# Fitting a minibinder to the strand edge of a MaoC domain dehydratase

An exposed strand edge offers backbone hydrogen bonds, but a binder has to compete with water for them while fitting its side chains to the surrounding surface. On this target, a MaoC domain protein dehydratase, that surface mixes nonpolar patches, positively charged arginines and a proline-containing N-terminal loop.

Target sequence: MEPPHAWSFDDFEAGQVFTGQGRTITESDLVWFASWSWDTNPPHTDAVHMASSRFGERIAHGLLGMSVAMGLASRLGVFESCSIALLGVDDWRFHAPVVVGDTVRVRVTILGTRVTTAGDSGVLERRFELINQRAEVVQSGSIPLLVSRH

Starting minibinder, 75 residues: MRWRPVTEEEARVFLAAARRILREFGLDSSGFELLSASDVHRFELDGDDQVLVRLRDKATGSPHYVIFLKTEADQ

In silico complex, binder last:
């Protein structure tokens, strides 16, 4: 097998694990996400309020972390050439907060593959884990991907 | 995505970086080995110079792909 190349459905099999590049979460990320999402709740925006909280500082939106996980998966470079559409987000869990200064990576495990009934595309069953610089899995879930077979 | 050549010396450096990344995220890097000498690759993705290292988990046989920016290998 000659990776990297233009990956297609046939390059994937159950048991493959992909670990991607690191990305540091910045204050700008929190501000940007709050601004465009309109989720301006104090846990994400009010540092004084959060200083006395169990977290000690502002925390990123859970969905910011999930969005970052998707971007990091894109940076793996193995899905883009065959990706057609996300089919869903299943059992996404927020295990621990993400704070400014954390560096996160994504780990994607192929749980299985199947050909669609029409036979012209495939589905990759994918488990995601978002992992911080302390080796903690801060978020996890499954995101099946519809892919081309060519 | 564009292939870039990898010298034998570069391959050693990139493998070391992959093992460091595994350790930084809590995995025992000694439990992983190259599947073949040709399983260290360098490529361009969207203007970024990236490295892919394909390893095998010795305990399970599962292939692991560690993908990182080439600049991460400079550490």
């Amino acid at each position: 097998m000659e990776p990297p190349h233009a990956w297609s459905f046939d390059d994937f099999e159950a048991g493959q694990v992909f670990t991607g590049q690191g990305r540091t979460i910045t204050e700008s990320d929190l501000v940007w996400f709050a601004s465009w999402s309109w989720d301006t709740n104090p846990p994400h925006t009010d540092a004084v309020h959060m200083a006395s909280s169990r977290f000690g500082e502002r925390i990123a939106h859970g969905l910011l972390g999930m969005s970052v996980a998707m971007g990091l998966a894109s940076r793996l470079g193995v899905f883009e050439s065959c990706s057609i559409a996300l089919l869903g987000v299943d059992d996404w869990r927020f295990h621990a907060p993400v704070v400014v200064g954390d560096t996160v990576r994504v780990r994607v495990t192929i749980l299985g593959t199947r050909v669609t009934t029409a036979g012209d595309s495939g589905v990759l069953e994918r488990r995601f884990e978002l992992i911080n610089q302390r080796a903690e899995v801060v978020q996890s879930g499954s995101i099946p991907l519809l892919v081309s077979r060519h | 995505m564009r292939w870039r050549p990898v010298t034998e010396e570069e391959a050693r450096v990139f493998l070391a970086a992959a093992r460091r990344i595994l350790r930084e995220f809590g995995l025992d890097s000694s439990g992983f080995e190259l599947l073949s000498a040709s399983d260290v690759h360098r490529f361009e993705l969207d203007g970024d110079d990236q490295v892919l290292v394909r390893l095998r988990d010795k305990a399970t046989g599962s292939p692991h792909y560690v993908i990182f920016l080439k600049t991460e290998a400079d550490q």

All structures and binding outcomes here are computed predictions, not measurements.

In the starting model, binder P63, Y65 and I67, on the third strand, form backbone hydrogen bonds with target V17, T19 and Q21. Each round makes one mutation in the binder and compares it with the reference, the best design so far, which at first is the starting design.

## Binder loops

Does D to N at position 39 help or hurt? Neither, by prediction. This loop position has no steady contact with the target as either aspartate or asparagine, which probably explains why removing its charge matters little. The reference keeps D39.

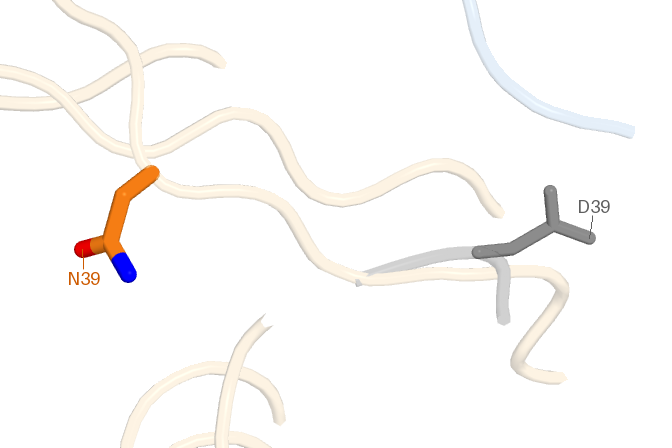
D to N at position 39, with the old binder laid onto the new pose, the old side chain gray and the new one orange; target residues, blue in other close-ups, are too distant to be drawn. Dashes in these pictures mark polar contacts in a single prediction; the text goes by what most predictions agree on, which may be fewer bonds.

Could W to I at position 3 boost affinity for the target? No, predicted binding stays level. In this loop, tryptophan rests against target E2 and P3, whereas isoleucine only grazes target P3 and P4. Either the large ring adds little, or a new salt bridge between binder E24 and target R105 offsets its loss. W3 stays.

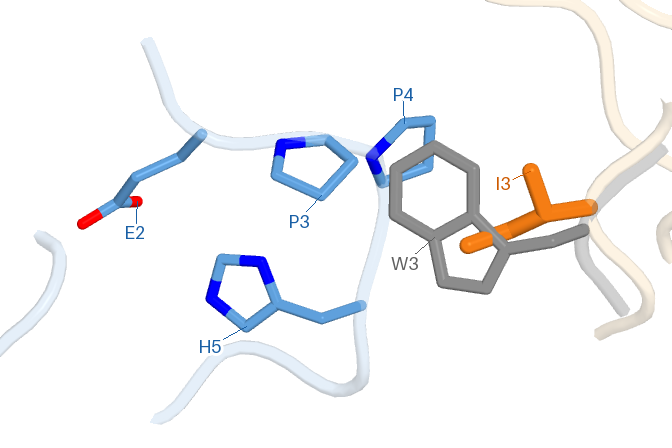
W to I at position 3, beside target E2, P3, P4 and H5.

## The pairing strand and the first helix

Is I to Q at position 67 likely to make the binder stickier? No, binding is expected to be unchanged. Both residues maintain the third strand's backbone bonds to target T19 and Q21, and both touch target L76. Glutamine gives up contact with target F18 but adds hydrogen bonding to target Q21, plausibly an even trade. The reference retains I67.

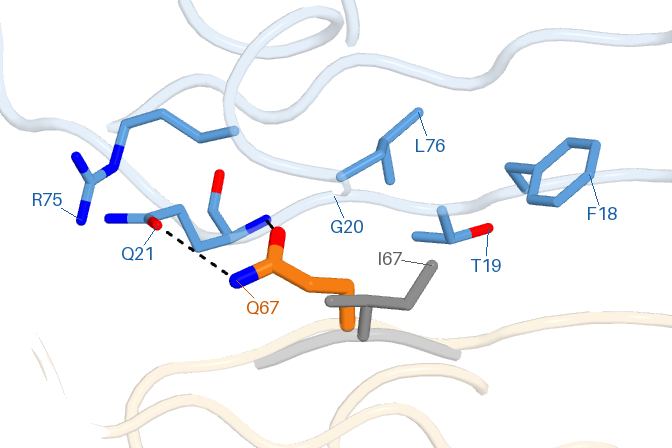
I to Q at position 67, with target F18, T19, Q21 and L76.

Does F to D at position 25 help or hurt? Neither, in the model. From the first helix, phenylalanine lies against target R105, I131 and N132, while aspartate reaches only I131. Binder E24 gains a salt bridge with target R105, so favorable charge may make up for the lost packing. The mutation is not carried forward.

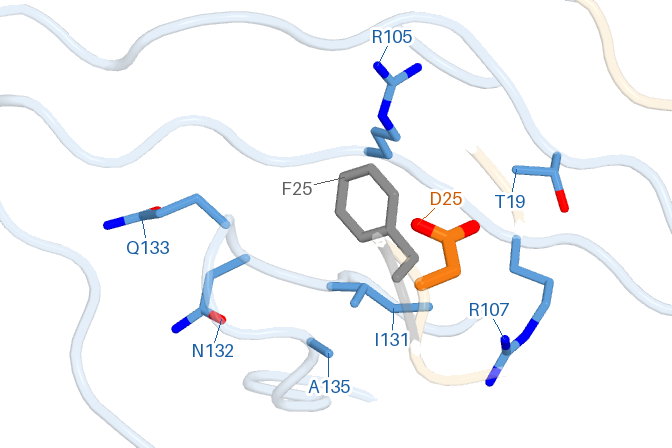
F to D at position 25, near target R105, I131 and N132.

Could Y to Q at position 65 strengthen binding? No, it is predicted to weaken it. This third-strand tyrosine nestles among target M1, W7, Q16 and F18. Glutamine preserves the backbone bonds to target V17 and T19 but, of that cluster, touches only F18. The broad ring apparently supplies packing that strand pairing cannot replace, and Y65 stays.

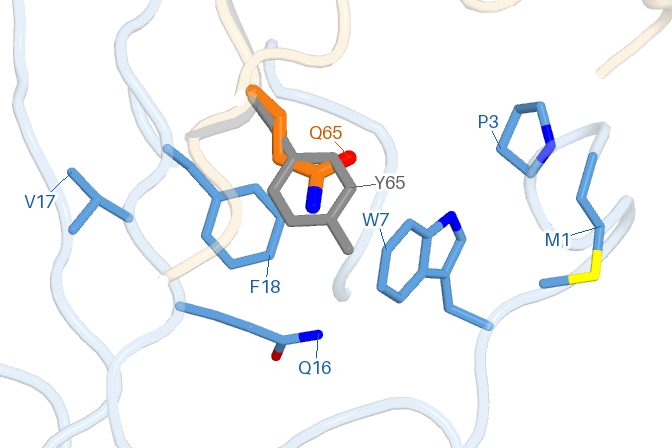
Y to Q at position 65, among target M1, W7, Q16 and F18.

Is I to M at position 67 likely to give a stickier binder? No, it is predicted to be far less sticky. Isoleucine contacts target F18 and L76 from within the paired strand, but with methionine no reliable bound arrangement emerges, leaving no new contacts to interpret. Since polar glutamine is tolerated here, hydrophobicity alone does not seem to decide the fit. The reference stands.

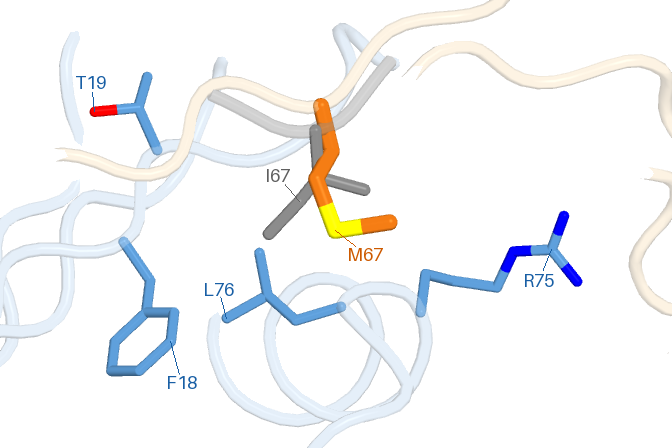
I to M at position 67, with target F18, T19, R75 and L76.

Does I to W at position 21 help or hurt? It hurts predicted binding. Either residue leans from the first helix onto target R105, but with tryptophan the salt bridge between that arginine and binder E72 disappears, among other shifts. The bulky ring may disturb the arginine's surroundings, even though binder E24 gains a bridge to it. I21 is kept.

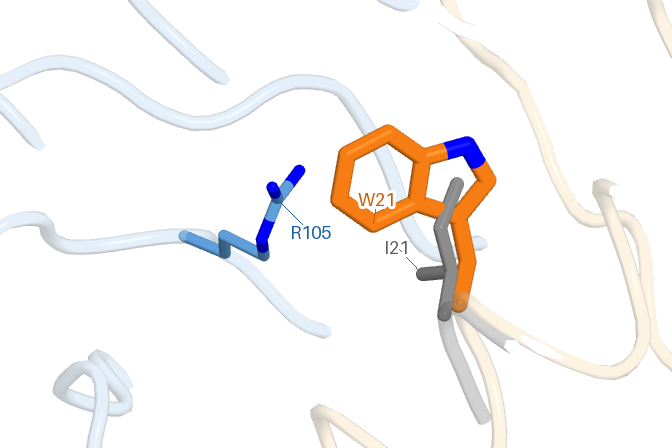
I to W at position 21, against target R105.

Could H to Q at position 64 raise affinity? No, computed binding holds level. Both side chains touch target V17 from the third strand, and glutamine adds a hydrogen bond to target T19. That bond may do little more than replace one to water. H64 remains in the reference.

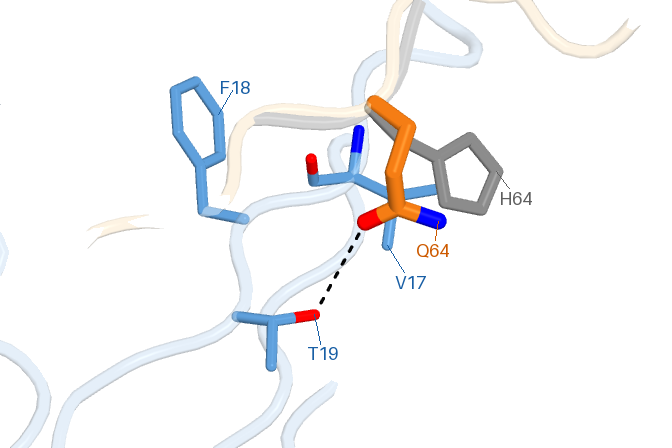
H to Q at position 64, alongside target V17, F18 and T19.

Is F to K at position 25 likely to make the binder stickier? No, the prediction is much worse. Phenylalanine covers target R105, I131 and N132, whereas the lysine variant cannot be placed on the target with confidence. Repulsion from target R105 is a reasonable guess, given that negatively charged aspartate is tolerated at the same position. The mutation is dropped.

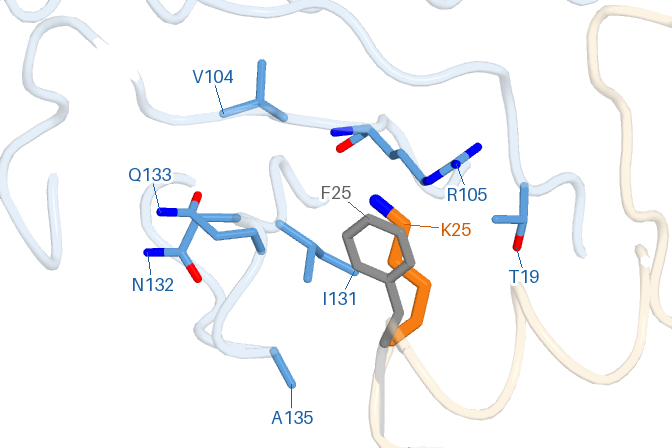
F to K at position 25, with the variant laid onto the earlier design's pose near target R105, I131 and N132.

## Around the target's helix and arginines

Does D to V at position 48 help or hurt? It helps, according to the prediction. This second-strand aspartate lies against target R75 and forms a salt bridge with it. Valine scarcely reaches the arginine, which now hydrogen bonds to binder Q50. An exposed salt bridge can be worth little, and valine's preference for strands may steady this segment. The V48 design becomes the reference.

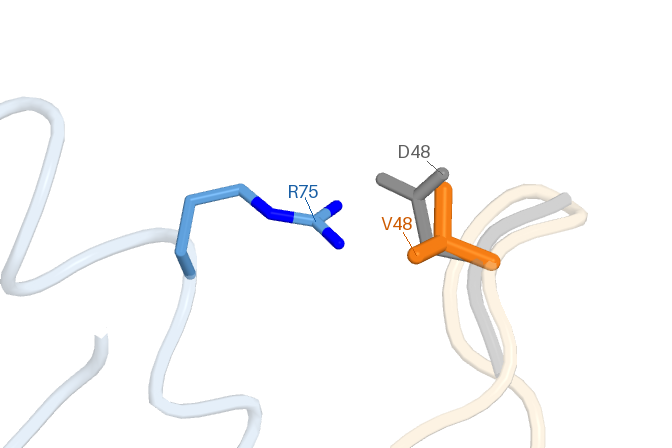
D to V at position 48, next to target R75.

Could I to Y at position 67 boost affinity? No, predicted binding falls sharply. Tyrosine retains the contact with target L76 and backbone bonding to target T19, but loses the backbone link to target Q21. Binder M1, H41 and L45 also part from target G77, P3 and R75, respectively, suggesting that the ring pushes the binder out of position. I67 stays.

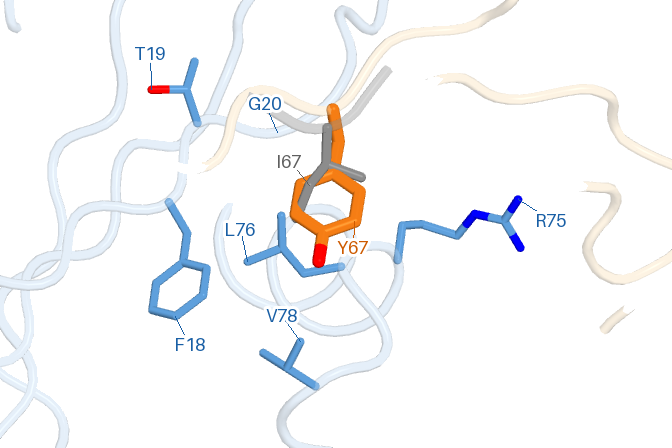
I to Y at position 67, with target F18, T19, R75, L76 and V78.

With V48 in place, is I to W at position 21 likely to make the binder stickier? No, it is again predicted to be less sticky. Isoleucine touches only target R105, and tryptophan extends this to target G20 and Q21. Yet binder E72 once more loses its salt bridge to target R105, a loss that may outweigh the added surface. The reference keeps I21.

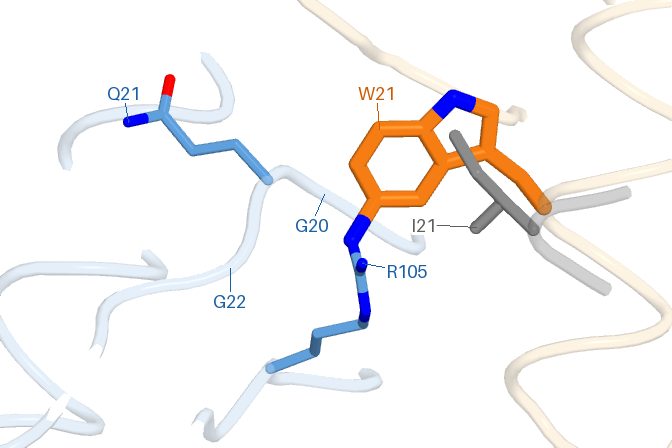
I to W at position 21, near target G20, Q21, G22 and R105.

## Around the target's N-terminus

Does R to L at position 54 help or hurt? It hurts greatly in the prediction. This second-strand arginine rests against target M1, and the leucine variant yields no trustworthy complex. That contact does not explain so large an effect, since it also vanishes with the tolerated glutamine at binder position 67. R54 is retained.

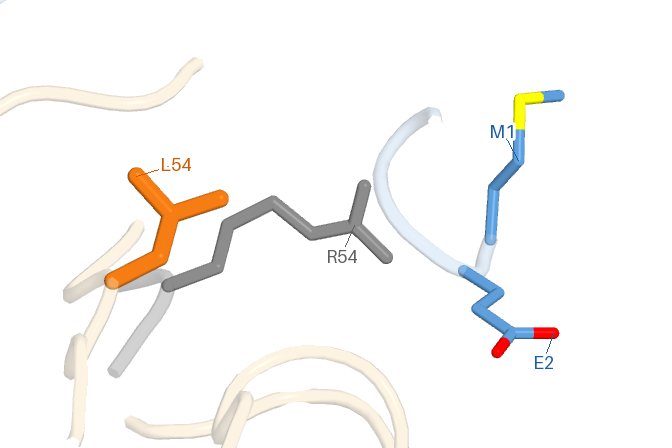
R to L at position 54, with the variant laid onto the earlier design's pose beside target M1 and E2.

Could W to M at position 3 tighten binding? No, it is expected to stay level. In the current reference, tryptophan contacts target P3 and H5 and hydrogen bonds to the latter. Methionine still meets target P3 and has a backbone hydrogen bond with target H5, apparently an adequate substitute. The reference is unchanged.

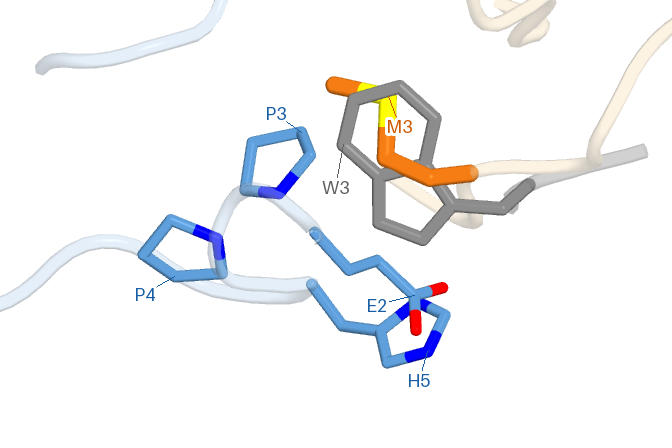
W to M at position 3, beside target E2, P3, P4 and H5.

Is M to K at position 1 likely to make the binder stickier? No, modelled binding is about the same. The binder's first residue trades its packing against target G77 for a hydrogen bond to that glycine's backbone. Chain ends are often mobile, so neither contact may count for much. Binder M1 stays.

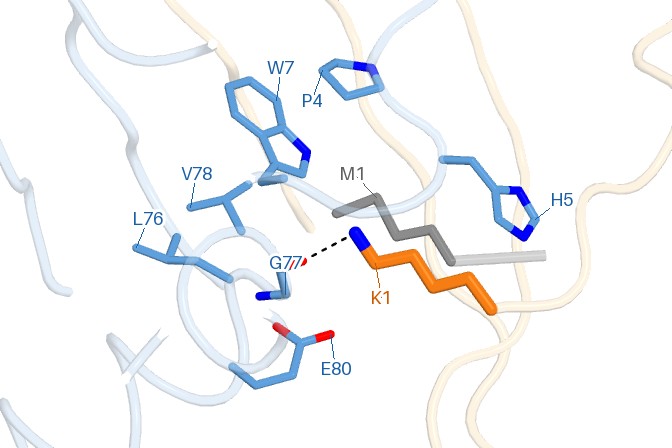
M to K at position 1, near target L76, G77, V78 and E80.

Does W to Y at position 3 help or hurt? It is predicted to help. Tyrosine keeps the contact with target P3, but touches and hydrogen bonds to target W7 in place of H5. A ring tipped with a hydroxyl may suit this spot, as tryptophan, isoleucine and methionine all fail to engage target W7. Y3 joins V48 in the new reference.

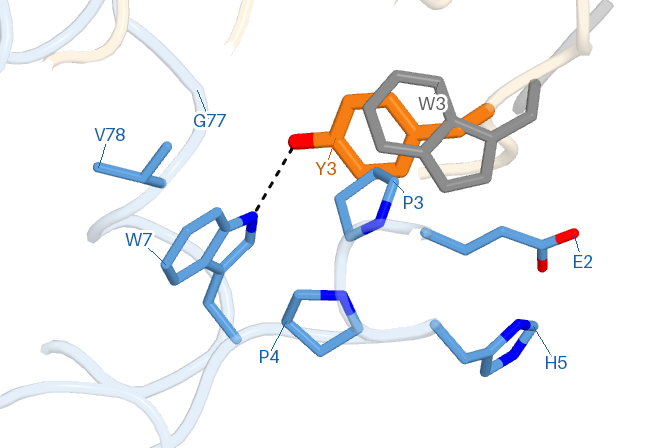
W to Y at position 3, with target P3, H5 and W7.

## The first helix against the target's sheet

Could F to I at position 25 boost affinity? Yes, predicted binding improves. In the reference, phenylalanine spreads over target R105, I131, N132 and Q133, a largely polar set. Isoleucine settles against target T19 and I131, and its compact, branched shape may match those side chains better. I25 is carried forward.

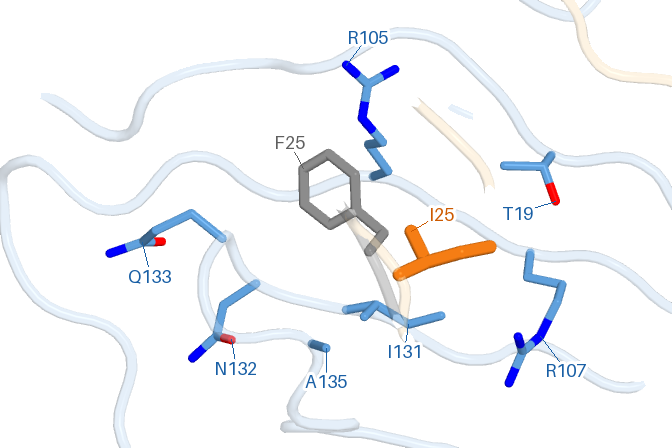
F to I at position 25, among target T19, R105, I131, N132 and Q133.

## The whole interface

The best design combines W to Y at position 3, F to I at position 25 and D to V at position 48. Its interface is modelled with confidence, and its predicted binding is far better than that of the start.

Final sequence: MRYRPVTEEEARVFLAAARRILREIGLDSSGFELLSASDVHRFELDGVDQVLVRLRDKATGSPHYVIFLKTEADQ

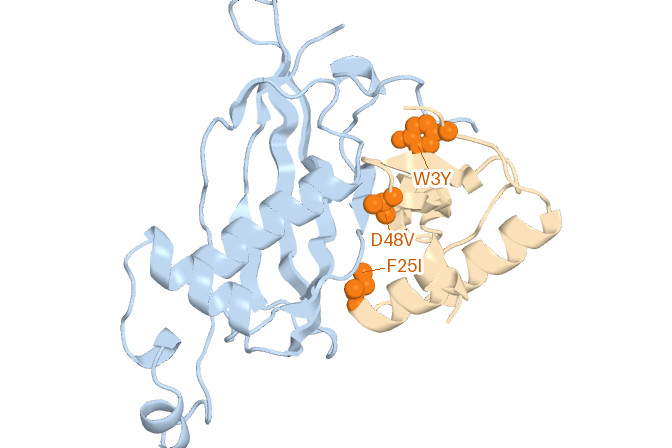
The final complex, with the target pale blue, the binder pale orange and side chains that differ from the start as orange spheres.

The predictions favor a binder whose positions 63, 65 and 67 pair through the backbone with target V17, T19 and Q21. On that strand, they favor an aromatic ring at 65 against target W7 and F18, and isoleucine or glutamine at 67 beside target L76. Around it, they favor tyrosine at 3 reaching target W7, and compact nonpolar residues at 21 and 25. Valine is preferred to aspartate at 48, while the target's arginines still have polar partners: binder D46 and Q50 for R75, and binder E24 and E72 for R105. Binder positions 1, 39 and 64 tolerate the substitutions tried.

The same predictions argue against tryptophan at binder position 21, lysine at 25, glutamine at 65, methionine or tyrosine at 67, and replacing the arginine at 54 with leucine.